The target is an SMI1/KNR4 family protein from Gammaproteobacteria, or possibly one domain of it.

Target sequence: MDTTKLSDTKLAALSAAHPTLPSEYFAYLRDVGWGEAVSGRMIYSGPVAPQDVYGATFSRTDIVLLGDDLQGYCFGYDRTASAYGETTPSGDWQAWPADKGLRHHVGA

Starting binder sequence: LKRLKRQLKILKKAYGPDEPRVIIRALKRLVKIYVEGSPENTGEVLEVSRRVKDDDDSEEAAEELMKALEKYIKENEN

The two are predicted to dock like this:
Amino acid sequence: MDTTKLSDTKLAALSAAHPTLPSEYFAYLRDVGWGEAVSGRMIYSGPVAPQDVYGATFSRTDIVLLGDDLQGYCFGYDRTASAYGETTPSGDWQAWPADKGLRHHVGA
Amino acid sequence: LKRLKRQLKILKKAYGPDEPRVIIRALKRLVKIYVEGSPENTGEVLEVSRRVKDDDDSEEAAEELMKALEKYIKENEN
Repeated sequence: MDTTKLSDTKLAALSAAHPTLPSEYFAYLRDVGWGEAVSGRMIYSGPVAPQDVYGATFSRTDIVLLGDDLQGYCFGYDRTASAYGETTPSGDWQAWPADKGLRHHVGA
Repeated sequence: LKRLKRQLKILKKAYGPDEPRVIIRALKRLVKIYVEGSPENTGEVLEVSRRVKDDDDSEEAAEELMKALEKYIKENEN
């Protein structure tokens, strides 16, 4: 695990820019940080638009990406469904079971 | 090779520019995942990856490793 905690200034900016993301995500960035999590999954320093990864043909505007496994699977958050999930290498979204949070899936 | 290109694209957009150490560690992991074990055109990128220390925090080292991976991708696309 090799992570860098976000400063209060950067967290405030992210929270203001992304009001529909869960407080758990911002707490993770504050308390654990971005970078290489215990599971080997990478946590981005902030949310990434799926269009930046999969191109303009990615039609979902309610999904943001929060990290990936360096092997073609990204994970993120669906702001409409209020659920974490993952994208396949082709960009197909699948929600994770609602009974587990971000820290469980990244092994923090 | 498509996945490696995507991973470099993500790295450039997703990781904070002020922490070269995290960038270097991610790049070294990409070399391990996608280049180690490949039969072709691996010498330069493997040499750079081994030379750059795991705890290196130099912007220059991050740039050098990034460029080596980009060259590897270009050489192996054709």

Every structure and outcome here is a computed prediction, and none rests on a binding measurement.

## Trial 1: Val22

Val22, in the binder's second helix, rests against the target's Trp34. What does one more carbon do, as in Val22→Ile?

The variant outperforms the starting design in silico and becomes the template, the design on which new mutations are made and against which they are judged. Ile22 keeps Trp34 and also reaches the target's Thr3 and Gly35. The longer branched side chain probably covers more of this patch while suiting the aromatic ring just as well.

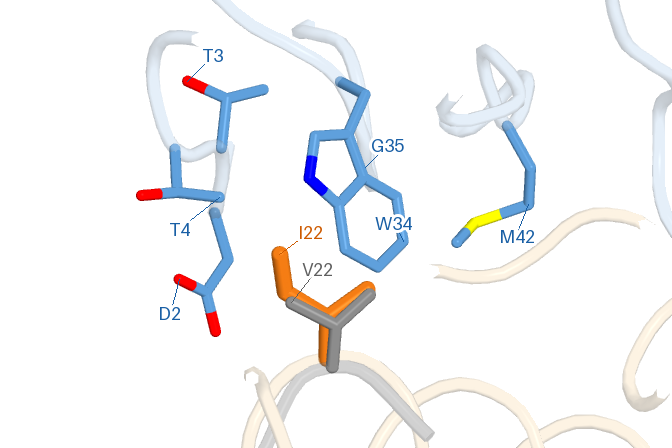
Val22→Ile near the target's Thr3, Trp34 and Gly35, with the old side chain in gray, the new one in orange and target residues in blue. These views use one predicted model apiece and draw its polar contacts as dashes; some don't hold up in repeat predictions, and the text doesn't count them.

## Trial 2: Ala14, Ala26 and Tyr34

The binder's Ala14 ends the first helix, touching the target's Tyr44 and hydrogen bonding to Ser45 through its own backbone. In the second helix, Ala26 grazes the target's Met42 and Leu70, and Tyr34 hydrogen bonds to the Leu70 backbone. How does Ala14→Val + Ala26→Pro + Tyr34→Arg fare?

It underperforms badly in silico, and the template stays. The variant cannot be placed reliably on the target, so there are no new contacts to read. Proline may disrupt the helix and valine may crowd Ser45, but the effects cannot be separated.

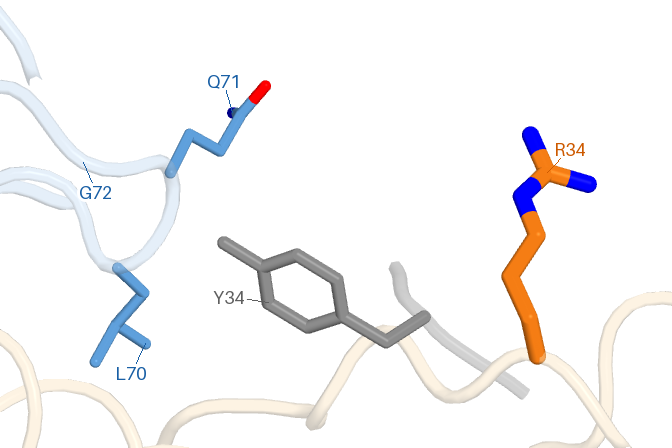
Tyr34→Arg near the target's Leu70, Gln71 and Gly72, with the variant laid onto the earlier design's pose.

## Trial 3: Gly16

Gly16, in the loop after the binder's first helix, makes a backbone hydrogen bond to the target's Ser45. What happens when Gly16→Asp gives it a side chain?

In silico this outperforms the template and takes its place. Asp16 retains the Ser45 bond, lies against the target's Trp34 and forms a salt bridge with the target's Lys10. The likely benefit is a complementary charge added without losing what the backbone already does.

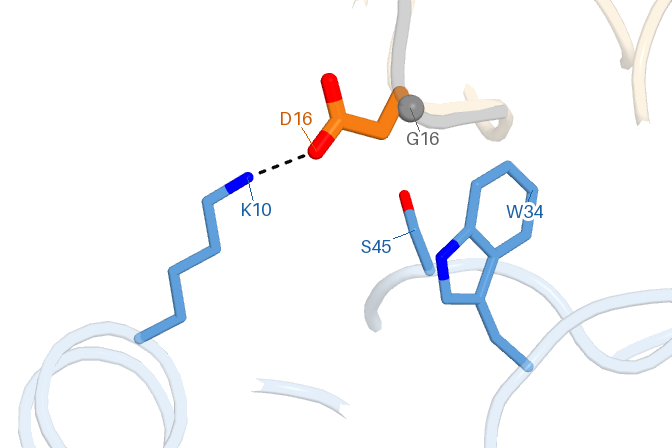
Gly16→Asp with the target's Lys10, Trp34 and Ser45.

## Trial 4: Ile10

From the binder's first helix, Ile10 presses against the target's Tyr44 and Val53. What follows from the polar substitution Ile10→Asn?

The variant underperforms in silico and is dropped. Asn10 still meets Val53 but no longer Tyr44, and the binder's Arg6 loses touch with Val53. An amide is probably a poor substitute for hydrocarbon between these largely nonpolar side chains.

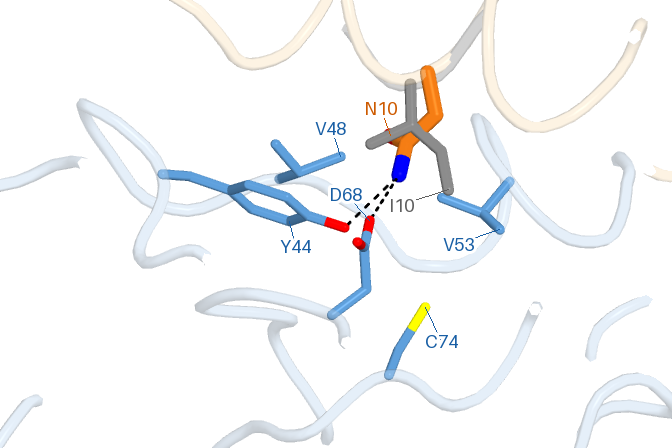
Ile10→Asn with nearby target residues, including Tyr44, Val48 and Val53.

## Trial 5: Arg6, Arg29 and Tyr34

The binder's Arg6, in the first helix, lies along the target's Val53 and Tyr54 and hydrogen bonds to the Pro89 backbone. In the second helix, Arg29 pairs with the target's Glu36, bonds to the Gly40 backbone and touches Gly40 and Leu70, while Tyr34 leans on Leu70 and bonds to its backbone. Where does Arg6→Glu + Arg29→Met + Tyr34→Phe lead?

It underperforms by a wide margin in silico, leaving the template in place. Glu6 touches only Pro89. Met29 rests against Glu36, Gly40 and Leu70 without the salt bridge or hydrogen bond, and Phe34 merely brushes Leu70 and Gln71. The binder's Arg3 also loses the target's Gln71 and Pro89, and Ala14 loses its backbone-to-backbone bond with Ser45. Each mutation removes a hydrogen bond donor, which plausibly loosens the interface, though none can be blamed individually.

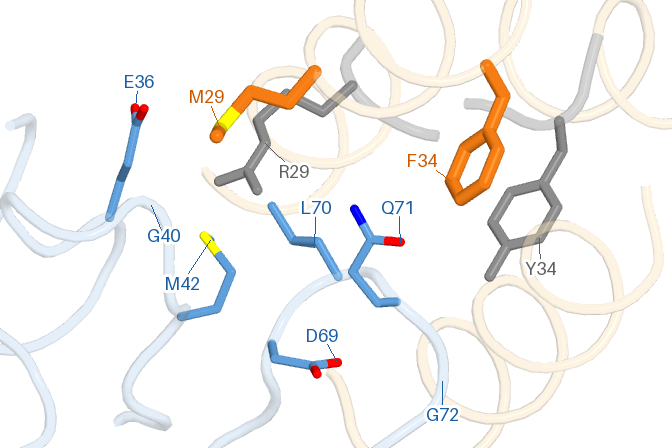
Arg29→Met and Tyr34→Phe near the target's Glu36, Gly40, Leu70 and Gln71.

## Trial 6: Ala14, Arg21 and Ile22

The binder's Ala14 sits against the target's Tyr44 and Ser45. In the second helix, Arg21 makes a salt bridge to the target's Asp2 and a hydrogen bond to Thr4, and Ile22 covers Thr3, Trp34 and Gly35. What should we expect of Ala14→Glu + Arg21→Lys + Ile22→Ser?

This combination severely underperforms in silico and is discarded. No dependable binding arrangement emerges. Crowding at position 14 and lost nonpolar surface at position 22 are possible causes, but neither is isolated here.

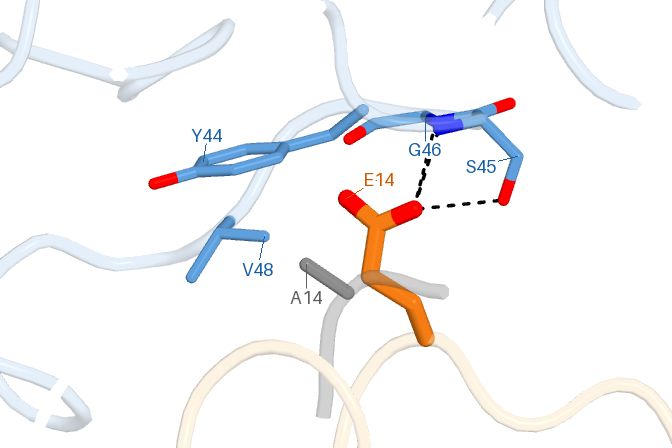
Ala14→Glu beside the target's Tyr44, Ser45, Gly46 and Val48.

## Trial 7: Pro39

Pro39 lies in a binder loop and has no lasting contact with the target. Does Pro39→Ser matter?

The variant is about level with the template in silico and is not kept. Ser39 makes no lasting contact either, and the loop seems to tolerate the more flexible residue.

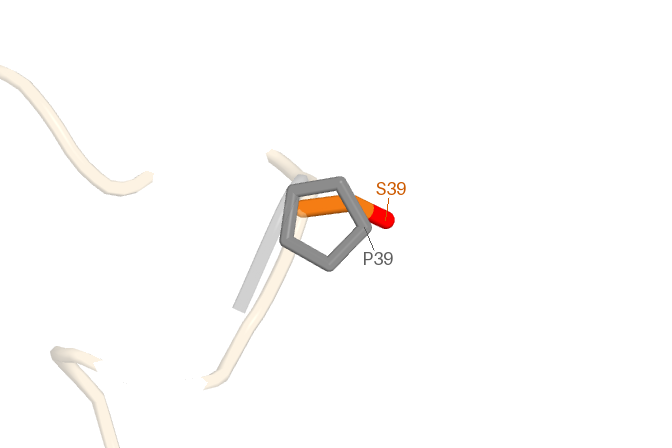
Pro39→Ser, with no target residue close enough to be drawn.

## Trial 8: Arg25

Arg25, in the binder's second helix, touches the target's Asp2 and forms salt bridges with Asp2 and Glu36. How does Arg25→Lys compare?

It roughly matches the template in silico, so arginine stays. Lys25 keeps both salt bridges and lies against both acids, while the binder's Ile22 slips off the target's Thr3 and Arg29 no longer rests on Gly40. Positive charge appears to matter more here than the group that carries it.

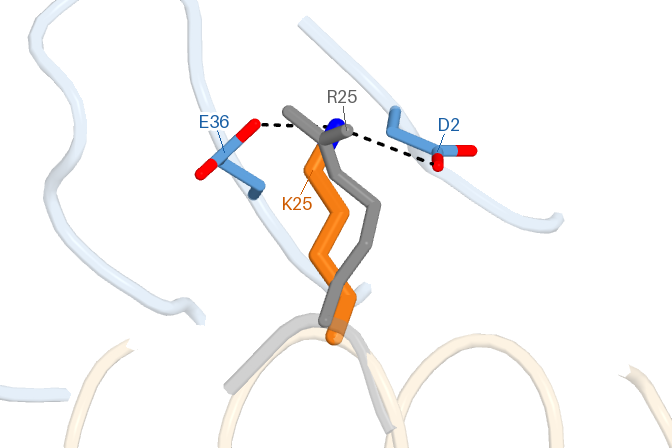
Arg25→Lys with the target's Asp2 and Glu36.

## Trial 9: Arg3

Near the start of the binder's first helix, Arg3 hydrogen bonds to the backbone of the target's Gln71 and touches Pro89. What is the effect of Arg3→Ile?

Little changes in silico, and the template is retained. Ile3 lies against Gln71, without the hydrogen bond or the Pro89 contact. Either the arginine contributes little or the new nonpolar contact makes up for it.

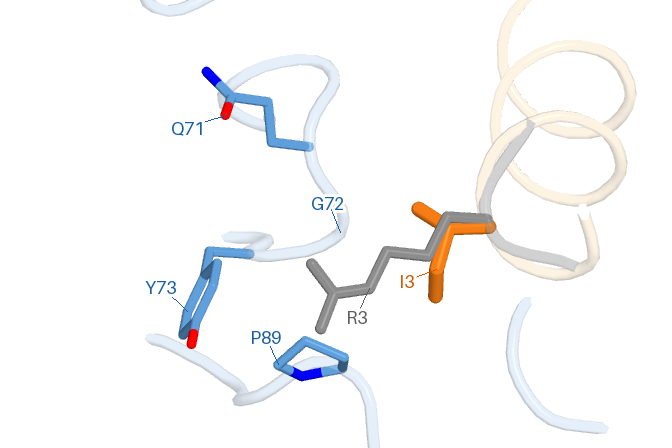
Arg3→Ile near the target's Gln71, Gly72, Tyr73 and Pro89.

## Trial 10: Tyr15

Tyr15, in the loop after the binder's first helix, nestles among the target's Trp34, Met42 and Tyr44. What does a larger ring do, in Tyr15→Trp?

The variant underperforms sharply in silico and is set aside. Trp15 touches the same residues, so the contacts do not explain the drop. The bulkier indole may fit poorly in a space that suits tyrosine.

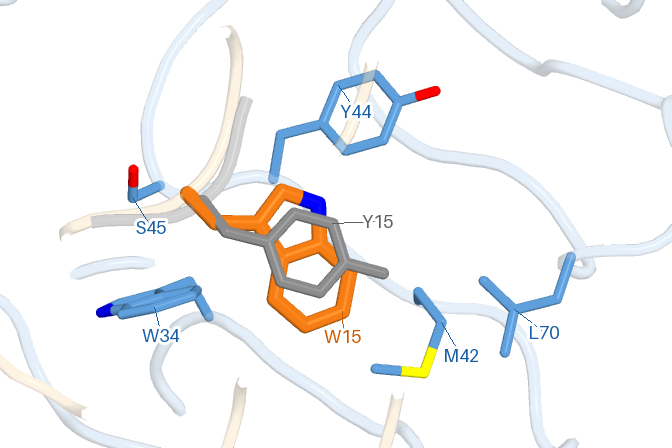
Tyr15→Trp among target residues including Trp34, Met42 and Tyr44.

## Trial 11: Arg3, Lys13 and Arg25

The binder's Arg3 contacts the target's Gln71 and Pro89, Lys13 in the first helix rests against Asp52, and Arg25 bridges Asp2 and Glu36. What comes of Arg3→Ile + Lys13→Ile + Arg25→Lys?

Together they outperform the template in silico, and all three are carried forward. Ile3 touches Pro89, Lys25 keeps both salt bridges, and Ile13 adds the target's Val48 to its Asp52 contact. That extra nonpolar contact is a plausible explanation, since the other two mutations were neutral separately. However, Lys13→Ile is not tested alone, so the gain belongs to the combination.

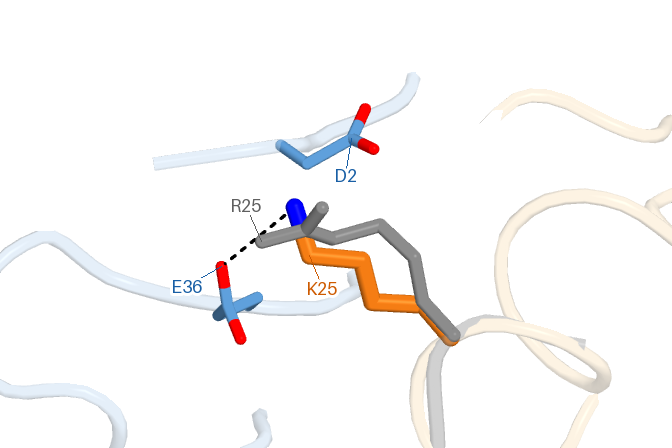
Arg25→Lys beside the target's Asp2 and Glu36.

## Trial 12: Pro39

In the new template, the binder's loop residue Pro39 still has no stable contact with the target. How does Pro39→Ser behave in this setting?

The two designs come out about even in silico, and proline remains. Serine again does not engage the target, which probably explains the lack of effect.

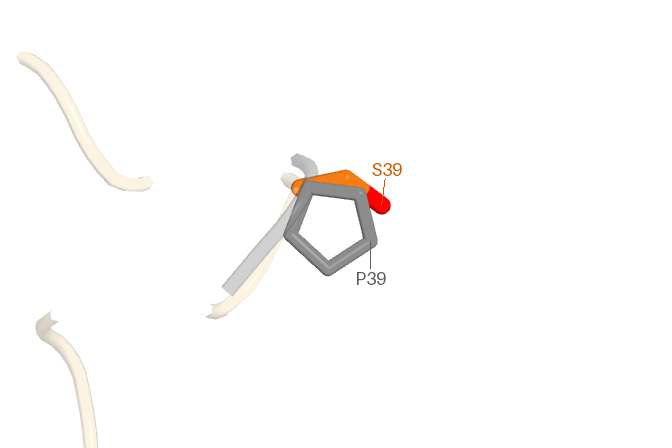
Pro39→Ser, with no target residue near enough to show.

## Trial 13: Ala14

The binder's Ala14 touches the target's Tyr44, and its backbone hydrogen bonds to Ser45, including the Ser45 backbone. What does Ala14→Gln do by itself?

In silico it underperforms heavily, so alanine stays. Gln14 still touches Tyr44 and hydrogen bonds with Ser45, but the backbone-to-backbone bond is gone. The binder's Tyr15 loses the target's Trp34 and Met42, and Ile13 loses Asp52, although Ile22 gains Thr4 and Ile23 gains Trp34. The longer side chain seems to push the binder out of its close fit. This would also agree with the earlier combinations that put valine or glutamate here.

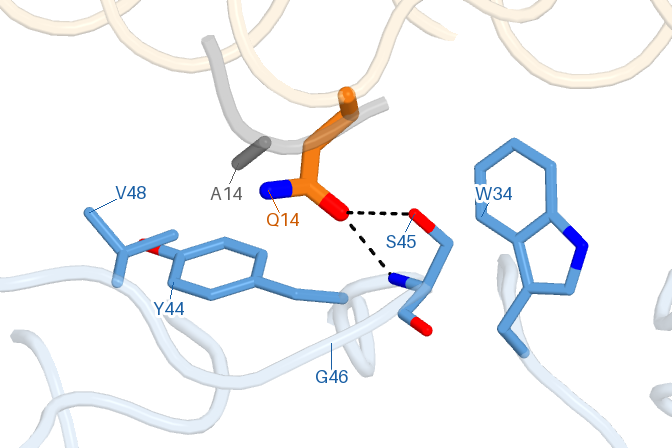
Ala14→Gln near the target's Trp34, Tyr44, Ser45, Gly46 and Val48.

## Trial 14: Asp16

In the binder's loop, Asp16 pairs with the target's Lys10, touches Trp34 and bonds to Ser45 through its backbone. What if Asp16→Lys reverses the charge?

The variant greatly underperforms in silico and is not adopted. Lys16 only skims Trp34 and Ser45, the salt bridge disappears, and the binder's Glu19 loses its hydrogen bond to the target's Thr4. Repulsion from Lys10 would fit the predicted order at this position: aspartate, then glycine, then lysine.

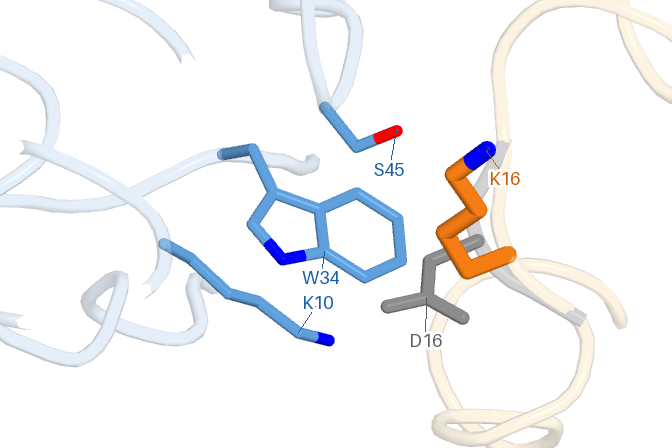
Asp16→Lys with the target's Lys10, Trp34 and Ser45.

## Trial 15: Leu11

Leu11 belongs to the binder's first helix but makes no persistent contact with the target. Does Leu11→Ile make a difference?

It performs much like the template in silico, and leucine is retained. Ile11 does not engage the target either, and its similar size and chemistry probably leave the helix undisturbed.

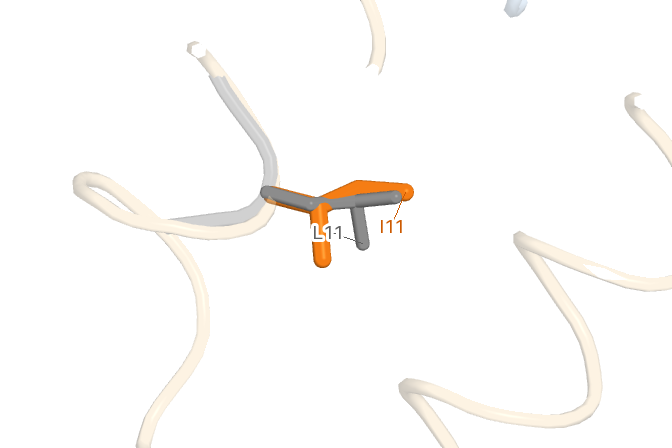
Leu11→Ile, with no target residue close enough to appear.

## Trial 16: Glu63

Glu63, in the binder's fourth helix, has no regular contact with the target. What about shortening it with Glu63→Asp?

The result in silico is essentially a tie, and the template stands. Asp63 keeps the charge and likewise stays clear of the target, so the interface presumably feels little change.

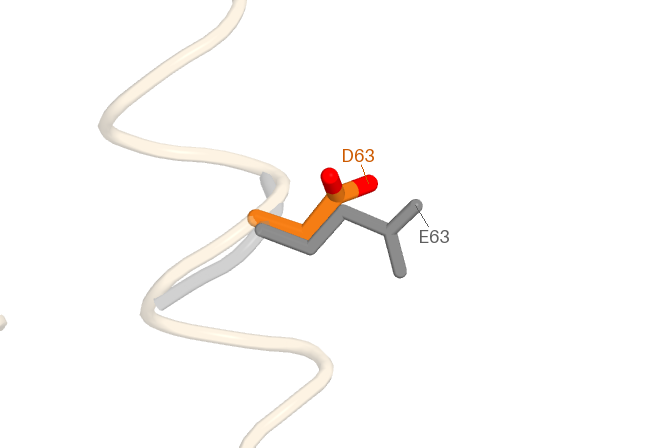
Glu63→Asp, with no target residue within drawing range.

## What this target wants from a binder

The best design is the template from trial 11, carrying Arg3→Ile + Lys13→Ile + Gly16→Asp + Val22→Ile + Arg25→Lys. It far outperforms the starting design in silico, and its interface is predicted with confidence.

Final binder sequence: LKILKRQLKILKIAYDPDEPRIIIKALKRLVKIYVEGSPENTGEVLEVSRRVKDDDDSEEAAEELMKALEKYIKENEN

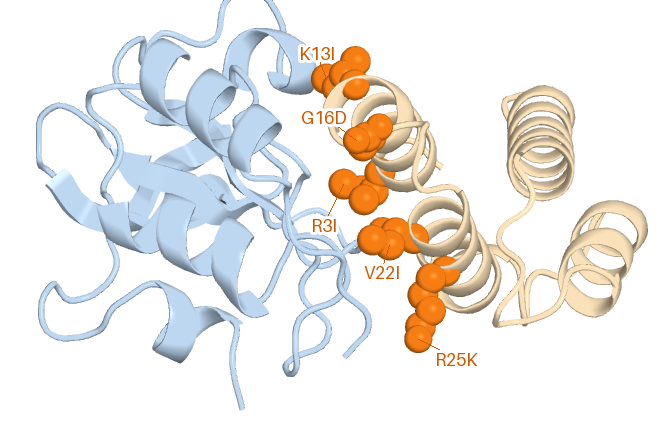
The whole final complex, with the target in pale blue, the binder in pale orange and the side chains that differ from the start as orange spheres.

The interface is carried by the binder's first two helices and the loop between them. The predictions favor a close fit at binder positions 14 to 16: a small alanine whose backbone can reach the target's Ser45, tyrosine against Trp34, Met42 and Tyr44, and aspartate facing Lys10. On either side, they favor isoleucine at position 10 against the target's Tyr44 and Val53, and at position 22 against Trp34. Isoleucine at position 13, by the target's Val48, is supported only as part of a combination.

The modelled complex also sets the binder's basic residues 21, 25 and 29 against the target's Asp2 and Glu36, with lysine or arginine serving at 25. The binder's Arg6, Arg29 and Tyr34 hydrogen bond to the target's backbone and are best kept, although they are tested only in combinations. Binder positions 3, 11, 39 and 63 tolerate the substitutions tried.

The predictions argue against a larger side chain at binder position 14, tryptophan at 15, a positive charge at 16, a polar residue such as asparagine at 10, and removing several hydrogen bond donors at once.